Supplementary Note: Sequential side-chain replacements in an antibody Fv directed at a Lactococcus helix-turn-helix protein

The target was a helix-turn-helix domain-containing protein from Lactococcus, and the binder was an antibody Fv made of a heavy (VH) and a light (VL) variable domain. Structures and outcomes alike were computed: each model-generated interface was scored to predict its effect on binding, and nothing was measured. Whether any of these designs really binds is unknown. Residues are numbered sequentially along each chain.

Target sequence: MNDLFYHRLKELVESSGKSANQIERELGYPRNSLNNYKLGGEPSGTRLIGLSEYFNVSPKYLMGIIDQPNDSAAINLFKTLTQE
Starting design, VH and VL: VH: QVQLQQSDAELVKPGASVKISCKASGYDFVDYLTHWAKQKPEQGLEWIGYIRAKNGETKYNEKFKGKATLTADKSSSTAYMQLNSLTSEDSAVYFCKRGRYAHWGQGTTLTVSS VL: DIQMTQSPASLSVSVGETVTITCRASENIDDDLAWYQQKQGKSPQLLVYAADILEDGVPSRFSGSGSGTQYSLKINSLQSEDFGSYYCQHDYDYPWTFGGGTRLEIK

Here is the predicted structure of the unmutated complex.
């Protein structure tokens, strides 16, 4: 059971200012999909990417692999490549 | 432990202003909305508005525009609500809360009396 | 603004009874509804959110149900600590609005 995934997901939902229902509707997910992660389980790869993009955080952060929402080196490279 | 500690009860005269504080601890204050609500005795709750401490973004219930002003101080992790031009209708208990559902402050009683 | 009509305004019941409190929204709120309990002199405490999801630590004798514009909170086998006031609140859109409350008193 990966309690850190649900914990980080819950924090992101709470800080977004939106309800879990609203986020599910915007992402096309079934009702209660996000809350059901509190019972355990891990997202599919497709789900993980969707949540990562929606919240603008690294999938590694969501899965508890790193402690920062985004890899600083990746952020710096992205800024360089995109030129703003 | 998430905590929201509000300032003490206030007794003020009509026409005055008051500033109620809400000190946050146990979480990253800048990452969450702080909401405010009003409750009069034996009446329901009314949502006043929110502030996002990160950037100062506010949203107000139209009923409270001009009455309430929401601010936040990131360095002290404290949200503020100023109430202006007080009348007896402003006598109530005021709550701050973190985010959408749980984590309410203990409430601040405001009494406006001549 | 979405109006929340909560009923009944008060109930006088005995320990062990089953209670149902209802809220009607003036328009569809798509299950964005929370229920709060409030003891006299205290802050509201969350019981249910998203219409039917029980908050952690809330006894299972509490349950929420409903959809669209019609919602209910049910308390099975009422306990002495359940007396107090109850409020529904929609969080579908701003401004958030609350029901008028239900005062639950011991008979």
């Amino acid at each position: 059971m990966n309690d850190l995934f649900y914990h980080r997901l819950k924090e992101l939902v709470e800080s977004s200012g939106k309800s879990a229902n609203q986020i599910e509707r915007e992402l096309g997910y079934p009702r209660n999909s996000l809350n059901n992660y509190k019972l355990g389980g891990e997202p599919s790869g497709t789900r993980l990417i969707g949540l990562s993009e929606y919240f603008n955080v690294s999938p590694k952060y969501l899965m508890g692999i790193i402690d920062q929402p985004n890899d600083s080196a990746a952020i710096n490279l992205f800024k360089t490549l995109t030129q703003e | 432990q998430v905590q929201l500690q509000q300032s003490d009860a206030e007794l003020v005269k009509p026409g005055a202003s008051v500033k109620i504080s809400c000190k946050a601890s146990g979480y990253d204050f800048v990452d969450y909305l702080t909401h405010w609500a009003k409750q009069k005795p034996e009446q329901g709750l009314e949502w006043i508005g929110y502030i996002r401490a990160k950037n100062g973004e506010t949203k107000y219930n139209e009923k409270f525009k001009g009455k309430a002003t929401l601010t936040a101080d990131k360095s002290s992790s404290t949200a503020y609500m100023q109430l202006n031009s007080l009348t007896s209708e402003d006598s109530a208990v005021y709550f701050c809360k973190r985010g959408r559902y749980a984590h309410w402050g203990q409430g601040t009683t405001l009494t406006v009396s001549s | 603004d979405i109006q929340m009509t909560q009923s009944p305004a008060s109930l006088s019941v005995s320990v062990g009874e089953t209670v149902t409190i209802t809220c009607r929204a003036s328009e569809n709120i798509d299950d964005d509804l929370a229920w709060y309990q409030q003891k006299q002199g205290k802050s509201p405490q969350l019981l249910v959110y998203a219409a039917d999801i029980l908050e952690d630590g809330v006894p299972s004798r509490f349950s929420g149900s409903g959809s669209g514009t019609q919602y209910s909170l049910k308390i099975n086998s009422l306990q002495s600590e359940d007396f107090g006031s109850y409020y529904c609140q929609h969080d579908y859109d701003y401004p958030w609005t609350f029901g008028g409350g239900t005062r639950l008193e011991i008979k």

In the starting model, VH covered the end of one target helix and the loop after it. Y32 and L33 in CDR-H1 packed on target E14, S15 and G17, R52 in CDR-H2 hydrogen-bonded to the backbone of target S15, and in CDR-H3 R98 paired with target E14 while R100 held the backbone of target G17. VL lay over the neighboring helices and loop. Its CDR-L1 aspartates D30, D31 and D32 faced target R25 and R31, Y49 hydrogen-bonded to target N35, I53 packed on target N32 and N35, and D56 paired with target K38. Each trial below was built on the running best, which at the outset was this design.

Trial 1. The predicted binding outcome for Y101K in VH with D32L in VL, with the starting design as the point of comparison, was a large loss. VH Y101 (CDR-H3) had touched target S19 only lightly. VL D32 had done more, with hydrogen bonds to target S19 and N21 and a salt bridge to target R25. The variant could not be placed reliably, so its new contacts are unknown. Leucine has no charge to offer target R25, which may account for part of the loss. The starting design was kept.

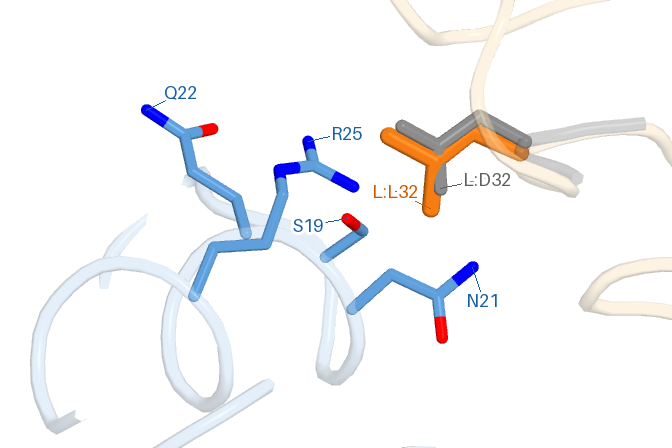
Close-up of VL D32L with target S19, N21, Q22 and R25; the old side chain is gray, the new one orange and the target's residues blue. Each close-up shows one of several predicted models, with close polar atoms joined by dashes; some don't hold up in repeat predictions, and the text doesn't count them.

Trial 2. Versus the running best, R100E in VH with Y49W in VL was predicted to bind far worse. VH R100 had hydrogen-bonded to the backbone of target G17 and packed on target K18 and S19, while VL Y49, a framework residue, had hydrogen-bonded to target N35. Neither new side chain had a dependable modelled position. Glutamate is shorter than arginine and reverses its charge, so the anchor at target G17 was probably lost. The running best was unchanged.

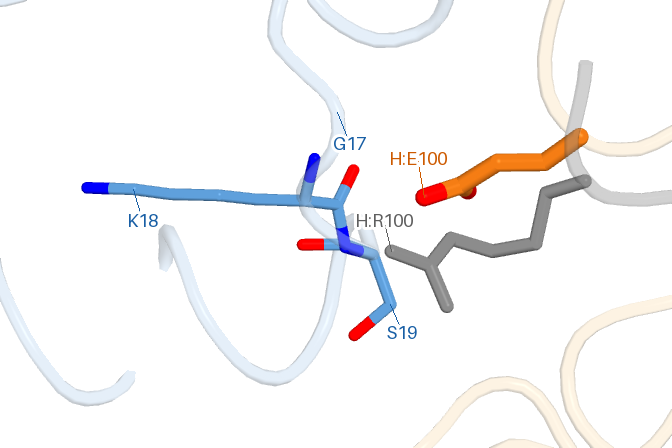
Close-up of VH R100E with target G17, K18 and S19.

Trial 3. Per the model, D31E with D32L, both in VL, probably lowered affinity for the target by a wide margin. D31 had paired with target R31, packed on it, and hydrogen-bonded through its own backbone to target N21. D32 had bridged to target R25. The model gave no trustworthy pose for either replacement. Because D31E preserved the negative charge, the missing charge at position 32 is the likelier problem, though the two were not separated. The running best stayed in place.

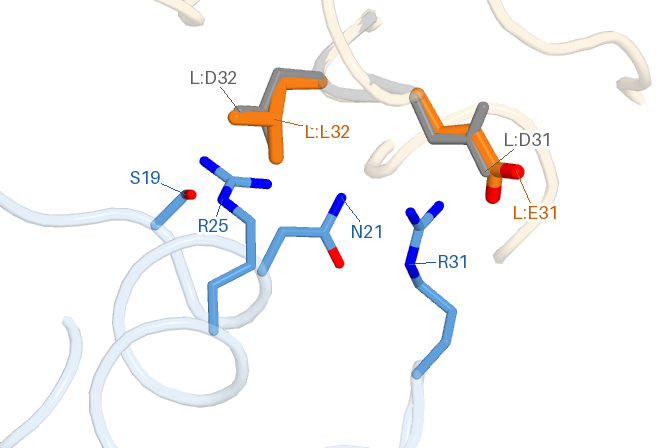
Close-up of VL D31E and D32L with target S19, N21, R25 and R31.

Trial 4. The predicted binding outcome for R52T in VH with Y92F in VL, with the running best as the point of comparison, was a loss. VH R52 had hydrogen-bonded to the backbone of target S15, whereas VL Y92 (CDR-L3) had only grazed target R25. The variant's interface was not confidently modelled. Threonine is much shorter than arginine, so the bond at target S15 may have been out of reach. The replacements were not carried forward.

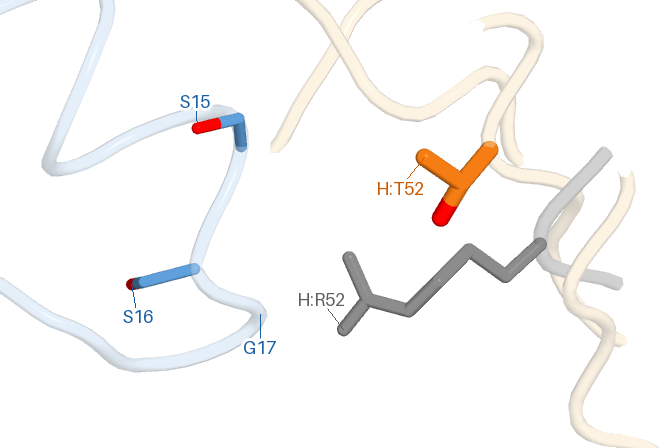
Close-up of VH R52T with target S15, S16 and G17.

Trial 5. Versus the running best, L33H in VH with I29V in VL was predicted to bind better. VH L33 had packed on target G17; H33 made only light contact with target S16 and G17. VL position 29 had no steady target contact before or after. Elsewhere, VH R100 gained a hydrogen bond to target Q22, while VL D30 lost its packing on target R25 and VL D32 its hydrogen bond to target S19. These mixed changes do not explain the gain. Both replacements were carried forward.

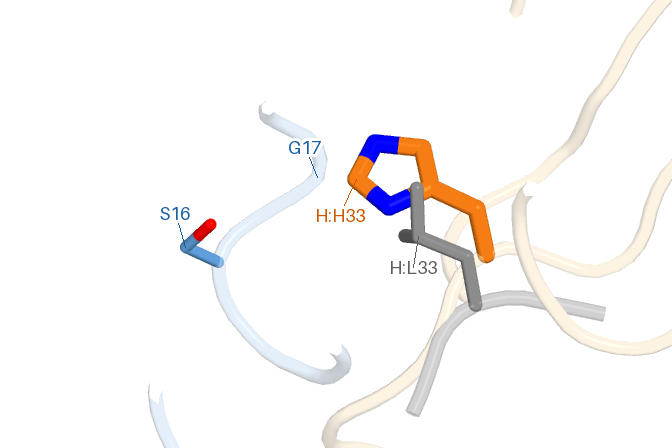
Close-up of VH L33H with target S16 and G17.

Trial 6. Per the model, D31T in VH with I53Q in VL probably boosted affinity for the target. VH D31 had skimmed target S15, and T31 packed on it. VL I53 had packed on target N35; Q53 instead packed on target N32 and hydrogen-bonded to target N35. VH Y32 also gained packing and a hydrogen bond at target E11, while VH R100 lost its bond to target Q22. A polar glutamine plausibly suits the two target asparagines, but the trial does not isolate it. Both replacements joined the running best.

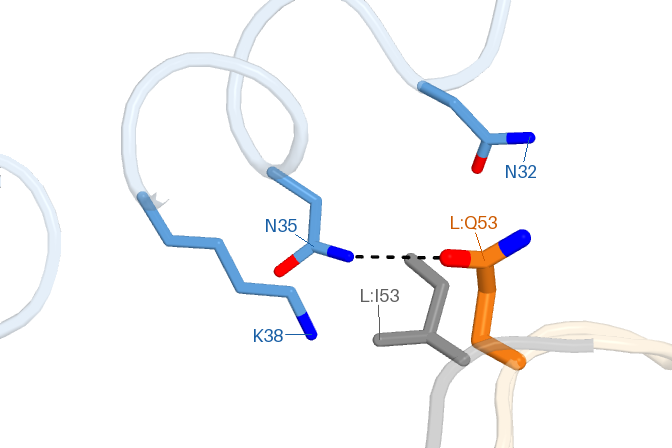
Close-up of VL I53Q with target N32, N35 and K38.

Trial 7. The predicted binding outcome for R100D with Y101W, both in VH, with the running best as the point of comparison, was a large loss. R100 had held the backbone of target G17 and packed on target K18 and S19; Y101 had only brushed target S19. No reliable pose was obtained for the pair. Aspartate is short and acidic, so it probably could not replace the long, basic arginine. The running best was retained.

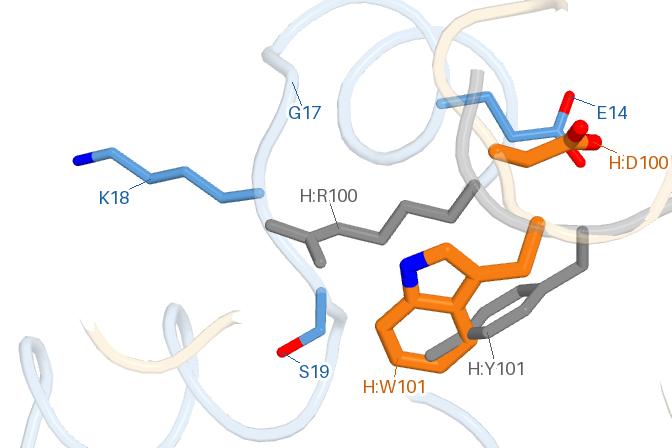
Close-up of VH R100D and Y101W with target E14, G17, K18 and S19.

Trial 8. Versus the running best, Y32N in VH with D32S in VL was predicted to bind worse. VH N32 kept a hydrogen bond to target E11 and packing on target E14, but lost the packing on target E11 and S15. VL S32 kept only faint contact with target S19, N21 and R25. VH H33 gained hydrogen bonds to target E14, yet VH R52 lost its bond at target S15 and VH R98 its salt bridge to target E14. Asparagine's smaller surface and serine's missing charge may both have contributed. Neither replacement was kept.

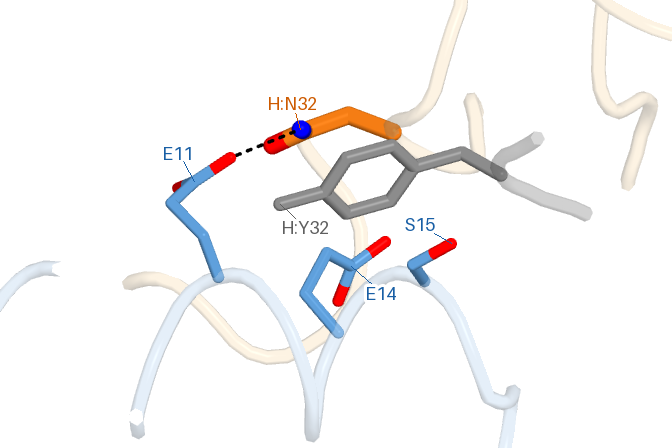
Close-up of VH Y32N with target E11, E14 and S15.

Trial 9. Per the model, Y49H with D91E, both in VL, probably lowered affinity for the target. Y49 had hydrogen-bonded to target N35, and H49 had no steady contact. D91 (CDR-L3) had scarcely met target S19, and E91 did not settle there either. VL D32 gained a hydrogen bond to target S19, and VH packing on target G17 shifted from H33 to R100. The lost bond at target N35 is the clearest candidate cause. The running best carried on unchanged.

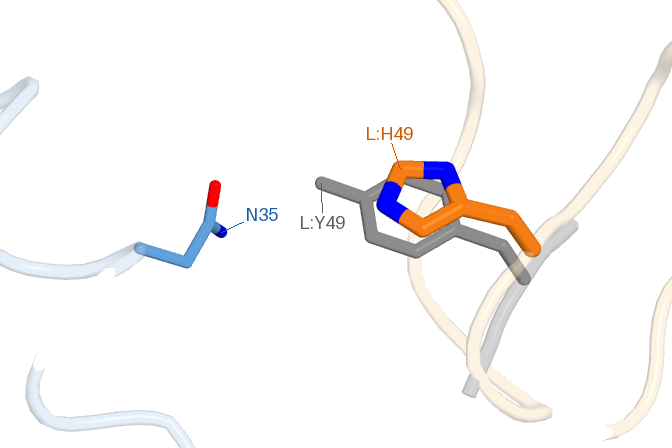
Close-up of VL Y49H with target N35.

Trial 10. The predicted binding outcome for D32H with Q53K, both in VL, with the running best as the point of comparison, was a large loss. D32 had hydrogen-bonded to target N21 and paired with target R25, and Q53 had packed on target N32 and hydrogen-bonded to target N35. The new contacts could not be modelled with confidence. Histidine lacks the negative charge that had answered target R25, a probable contributor. The replacements were set aside.

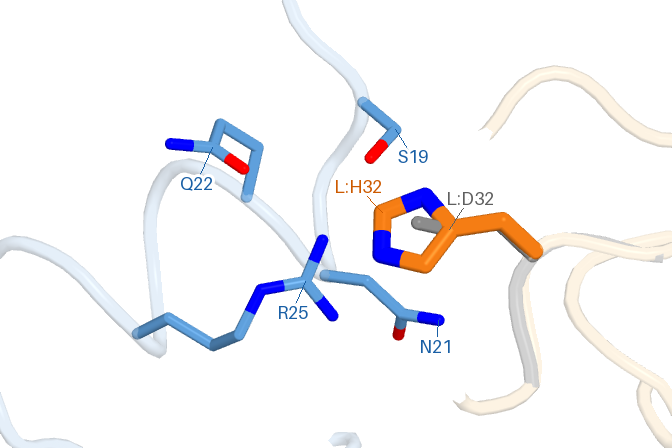
Close-up of VL D32H with target S19, N21, Q22 and R25.

Trial 11. Versus the running best, T31I with Y32W, both in VH, was predicted to bind far worse. I31 retained only light contact with target S15, where T31 had packed. W32 still packed on target E14 and S15 but lost both the packing and the hydrogen bond at target E11. VL D32 gained a hydrogen bond to target S19. An aromatic ring alone was apparently not enough at position 32, although T31I may share the blame. The running best remained as it was.

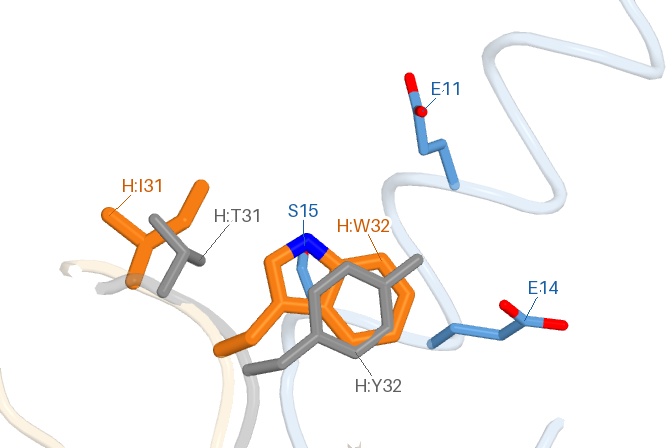
Close-up of VH T31I and Y32W with target E11, E14 and S15.

Trial 12. Per the model, H33L in VH with Q53I in VL probably lowered affinity for the target by a wide margin. VH L33 packed on target G17 just as H33 had. VL I53 made only marginal contact with target N32 and N35, where Q53 had packed and hydrogen-bonded. VH Y32 lost its packing on target E11, while VL D32 gained a hydrogen bond to target S19. Isoleucine's side chain cannot hydrogen-bond, which fits the loss at target N35. H33 and Q53 stayed in the running best.

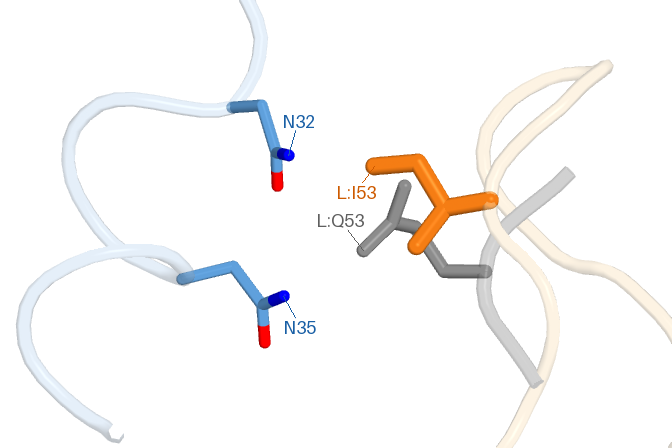
Close-up of VL Q53I with target N32 and N35.

Trial 13. The predicted binding outcome for R52T in VH with D56E in VL, with the running best as the point of comparison, was a large loss. VH T52 had no steady contact in place of the hydrogen bond to the backbone of target S15. VL E56 kept the negative charge of D56, yet the salt bridge to target K38 disappeared. VH Y32 also lost its hydrogen bond to target E11, and VL D32 gained one to target S19. Two anchors vanished together, so their shares cannot be divided. Neither replacement was adopted.

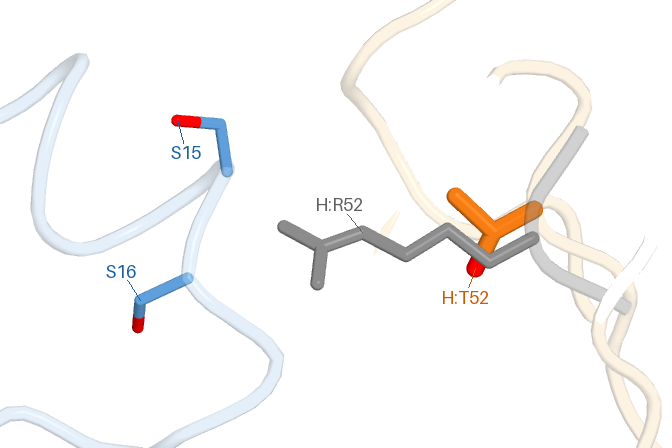
Close-up of VH R52T with target S15 and S16.

Trial 14. Versus the running best, R52D in VH with D52Y in VL was predicted to bind far worse. VH D52 lost the bond to the backbone of target S15, and VL Y52 lost the salt bridge that D52 had made with target R31. VL D30 took up a salt bridge to target R31, VL D32 bonded to target S19, and VL Y92 packed on target R25. VH Y32, however, lost its contacts with target E11 and S15. The gains apparently did not compensate. The running best was left unaltered.

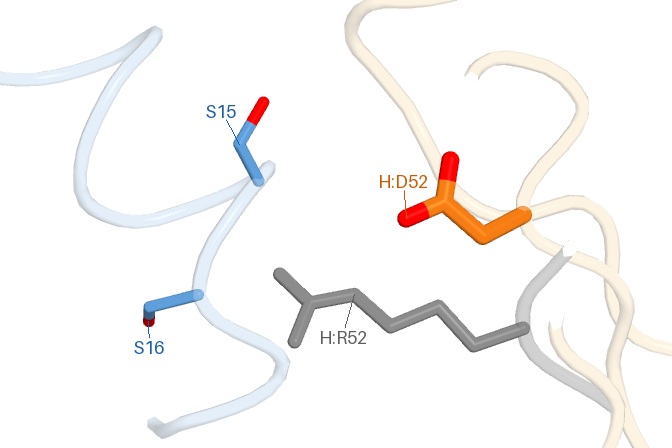
Close-up of VH R52D with target S15 and S16.

Trial 15. Per the model, R52Y in VH with D52M in VL probably lowered affinity for the target by a wide margin. VH Y52 only touched target S15 lightly, without the former hydrogen bond. VL M52 lost the salt bridge to target R31 and merely grazed target N32. VL D30 again paired with target R31 and VL D32 bonded to target S19, but VH Y32 lost target E11 and VL D31 its packing on target R31. Uncharged methionine cannot pair with arginine, a likely part of the loss. Both replacements were dropped.

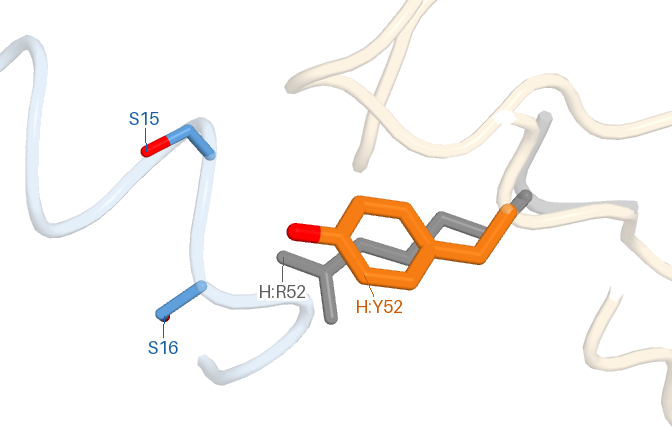
Close-up of VH R52Y with target S15 and S16.

Trial 16. The predicted binding outcome for R100G in VH with D32N in VL, with the running best as the point of comparison, was a large loss. VH R100 had secured the target G17 backbone and packed on target K18 and S19; VL D32 had bonded to target N21 and paired with target R25. The variant had no dependable pose. Glycine has no side chain to reach the loop, and asparagine is polar but uncharged, so both anchors were probably weakened. The running best stood.

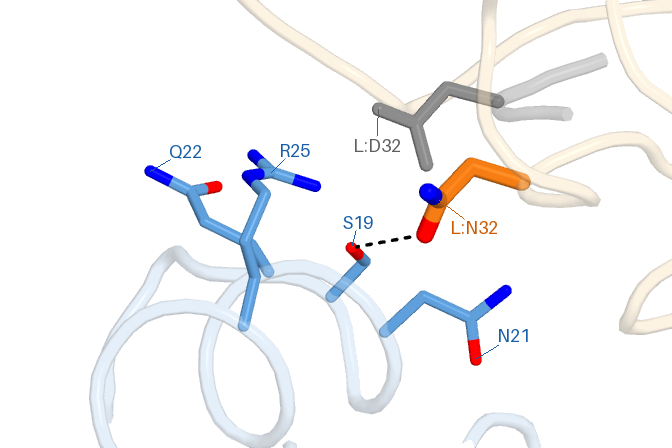
Close-up of VL D32N with target S19, N21, Q22 and R25.

Trial 17. Versus the running best, D31Y with Y92L, both in VL, was predicted to bind better. Y31 gave up the salt bridge to target R31 but still packed on it and kept the backbone hydrogen bond to target N21. L92 touched target R25 as lightly as Y92 had. VL D32 gained packing on target N21, D52 a hydrogen bond to target N32, and Q53 packing on target N35. Tyrosine's larger surface may suit target R31, though Y92L was not tested apart from it. Both replacements entered the running best.

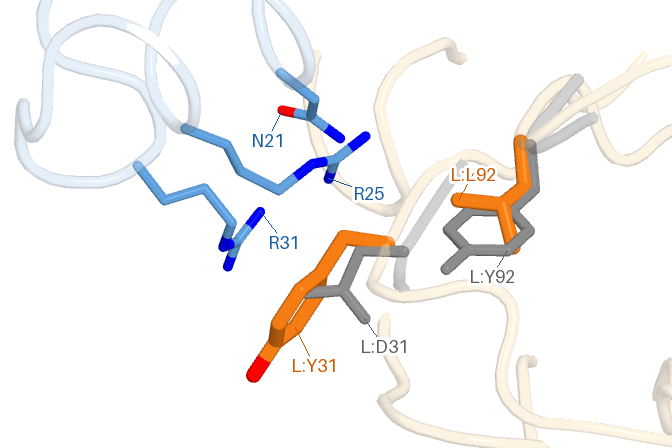
Close-up of VL D31Y and Y92L with target N21, R25 and R31.

Trial 18. Per the model, T31D in VH with Y31D in VL probably lowered affinity for the target. VH D31 touched target S15 as faintly as T31 had. VL D31 recovered the salt bridge to target R31 and kept its other contacts there, and VL Q53 gained a hydrogen bond to target K38. Against this, VH Y32 lost its bond to target E11, VL D30 its backbone bond to target R25, and VL D32 its packing on target N21. The restored charge pair evidently did not offset the rest. The replacements were not retained.

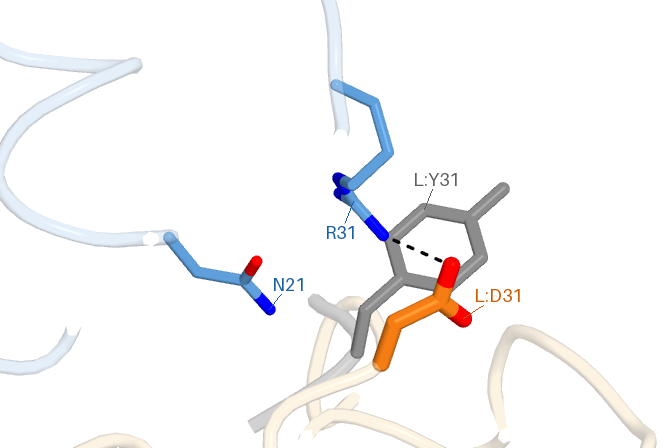
Close-up of VL Y31D with target N21 and R31.

The overall best was therefore the design from Trial 17, carrying D31T and L33H in VH and I29V, D31Y, I53Q and Y92L in VL. It was predicted to bind far better than the starting design, with a confidently modelled interface.

Final design, VH and VL: VH: QVQLQQSDAELVKPGASVKISCKASGYDFVTYHTHWAKQKPEQGLEWIGYIRAKNGETKYNEKFKGKATLTADKSSSTAYMQLNSLTSEDSAVYFCKRGRYAHWGQGTTLTVSS VL: DIQMTQSPASLSVSVGETVTITCRASENVDYDLAWYQQKQGKSPQLLVYAADQLEDGVPSRFSGSGSGTQYSLKINSLQSEDFGSYYCQHDLDYPWTFGGGTRLEIK

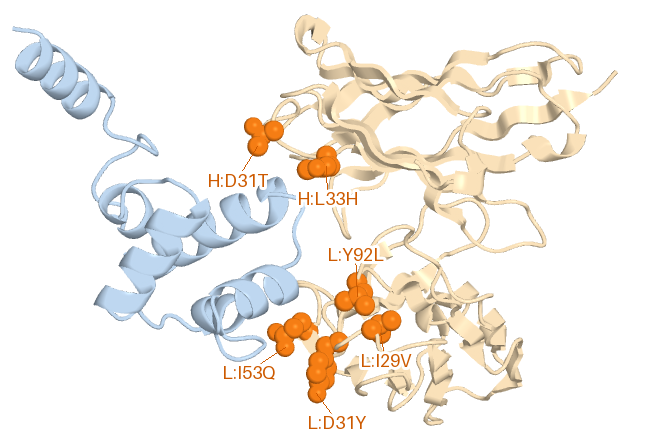
The whole final complex, with the target pale blue, the binder pale orange and the side chains that differ from the start shown as orange spheres.

What this target wants from a binder, as far as the predictions favor anything, is a set of well-placed polar and charged anchors. In VH, they favor arginine at 52 and 100, reaching the backbones of target S15 and G17. Every substitute tried there was predicted to lose, whether acidic, small or, at 52, aromatic, though always alongside a second replacement. They also favor tyrosine at VH 32, which combines packing with a hydrogen bond at target E11; asparagine and tryptophan each kept only part of that.

In VL, the predictions favor aspartate at 32, facing target R25. Leucine, serine, histidine and asparagine all accompanied losses, so polarity without negative charge seems insufficient. Aspartate at VL 52, against target R31, and tyrosine at VL 49, against target N35, look similarly worth keeping. Glutamine at VL 53 appears to suit target N32 and N35 better than isoleucine or lysine, and tyrosine at VL 31 appears to suit target R31 better than aspartate, but paired replacements leave both points tentative. The same doubt covers histidine at VH 33 and threonine at VH 31.

What the predictions advise against is removing the charge facing target R25 or R31 at VL 32 and 52, shortening the VH arginines, or assuming that a conserved charge is enough: glutamate at VL 56 lost the modelled salt bridge to target K38 that aspartate had made.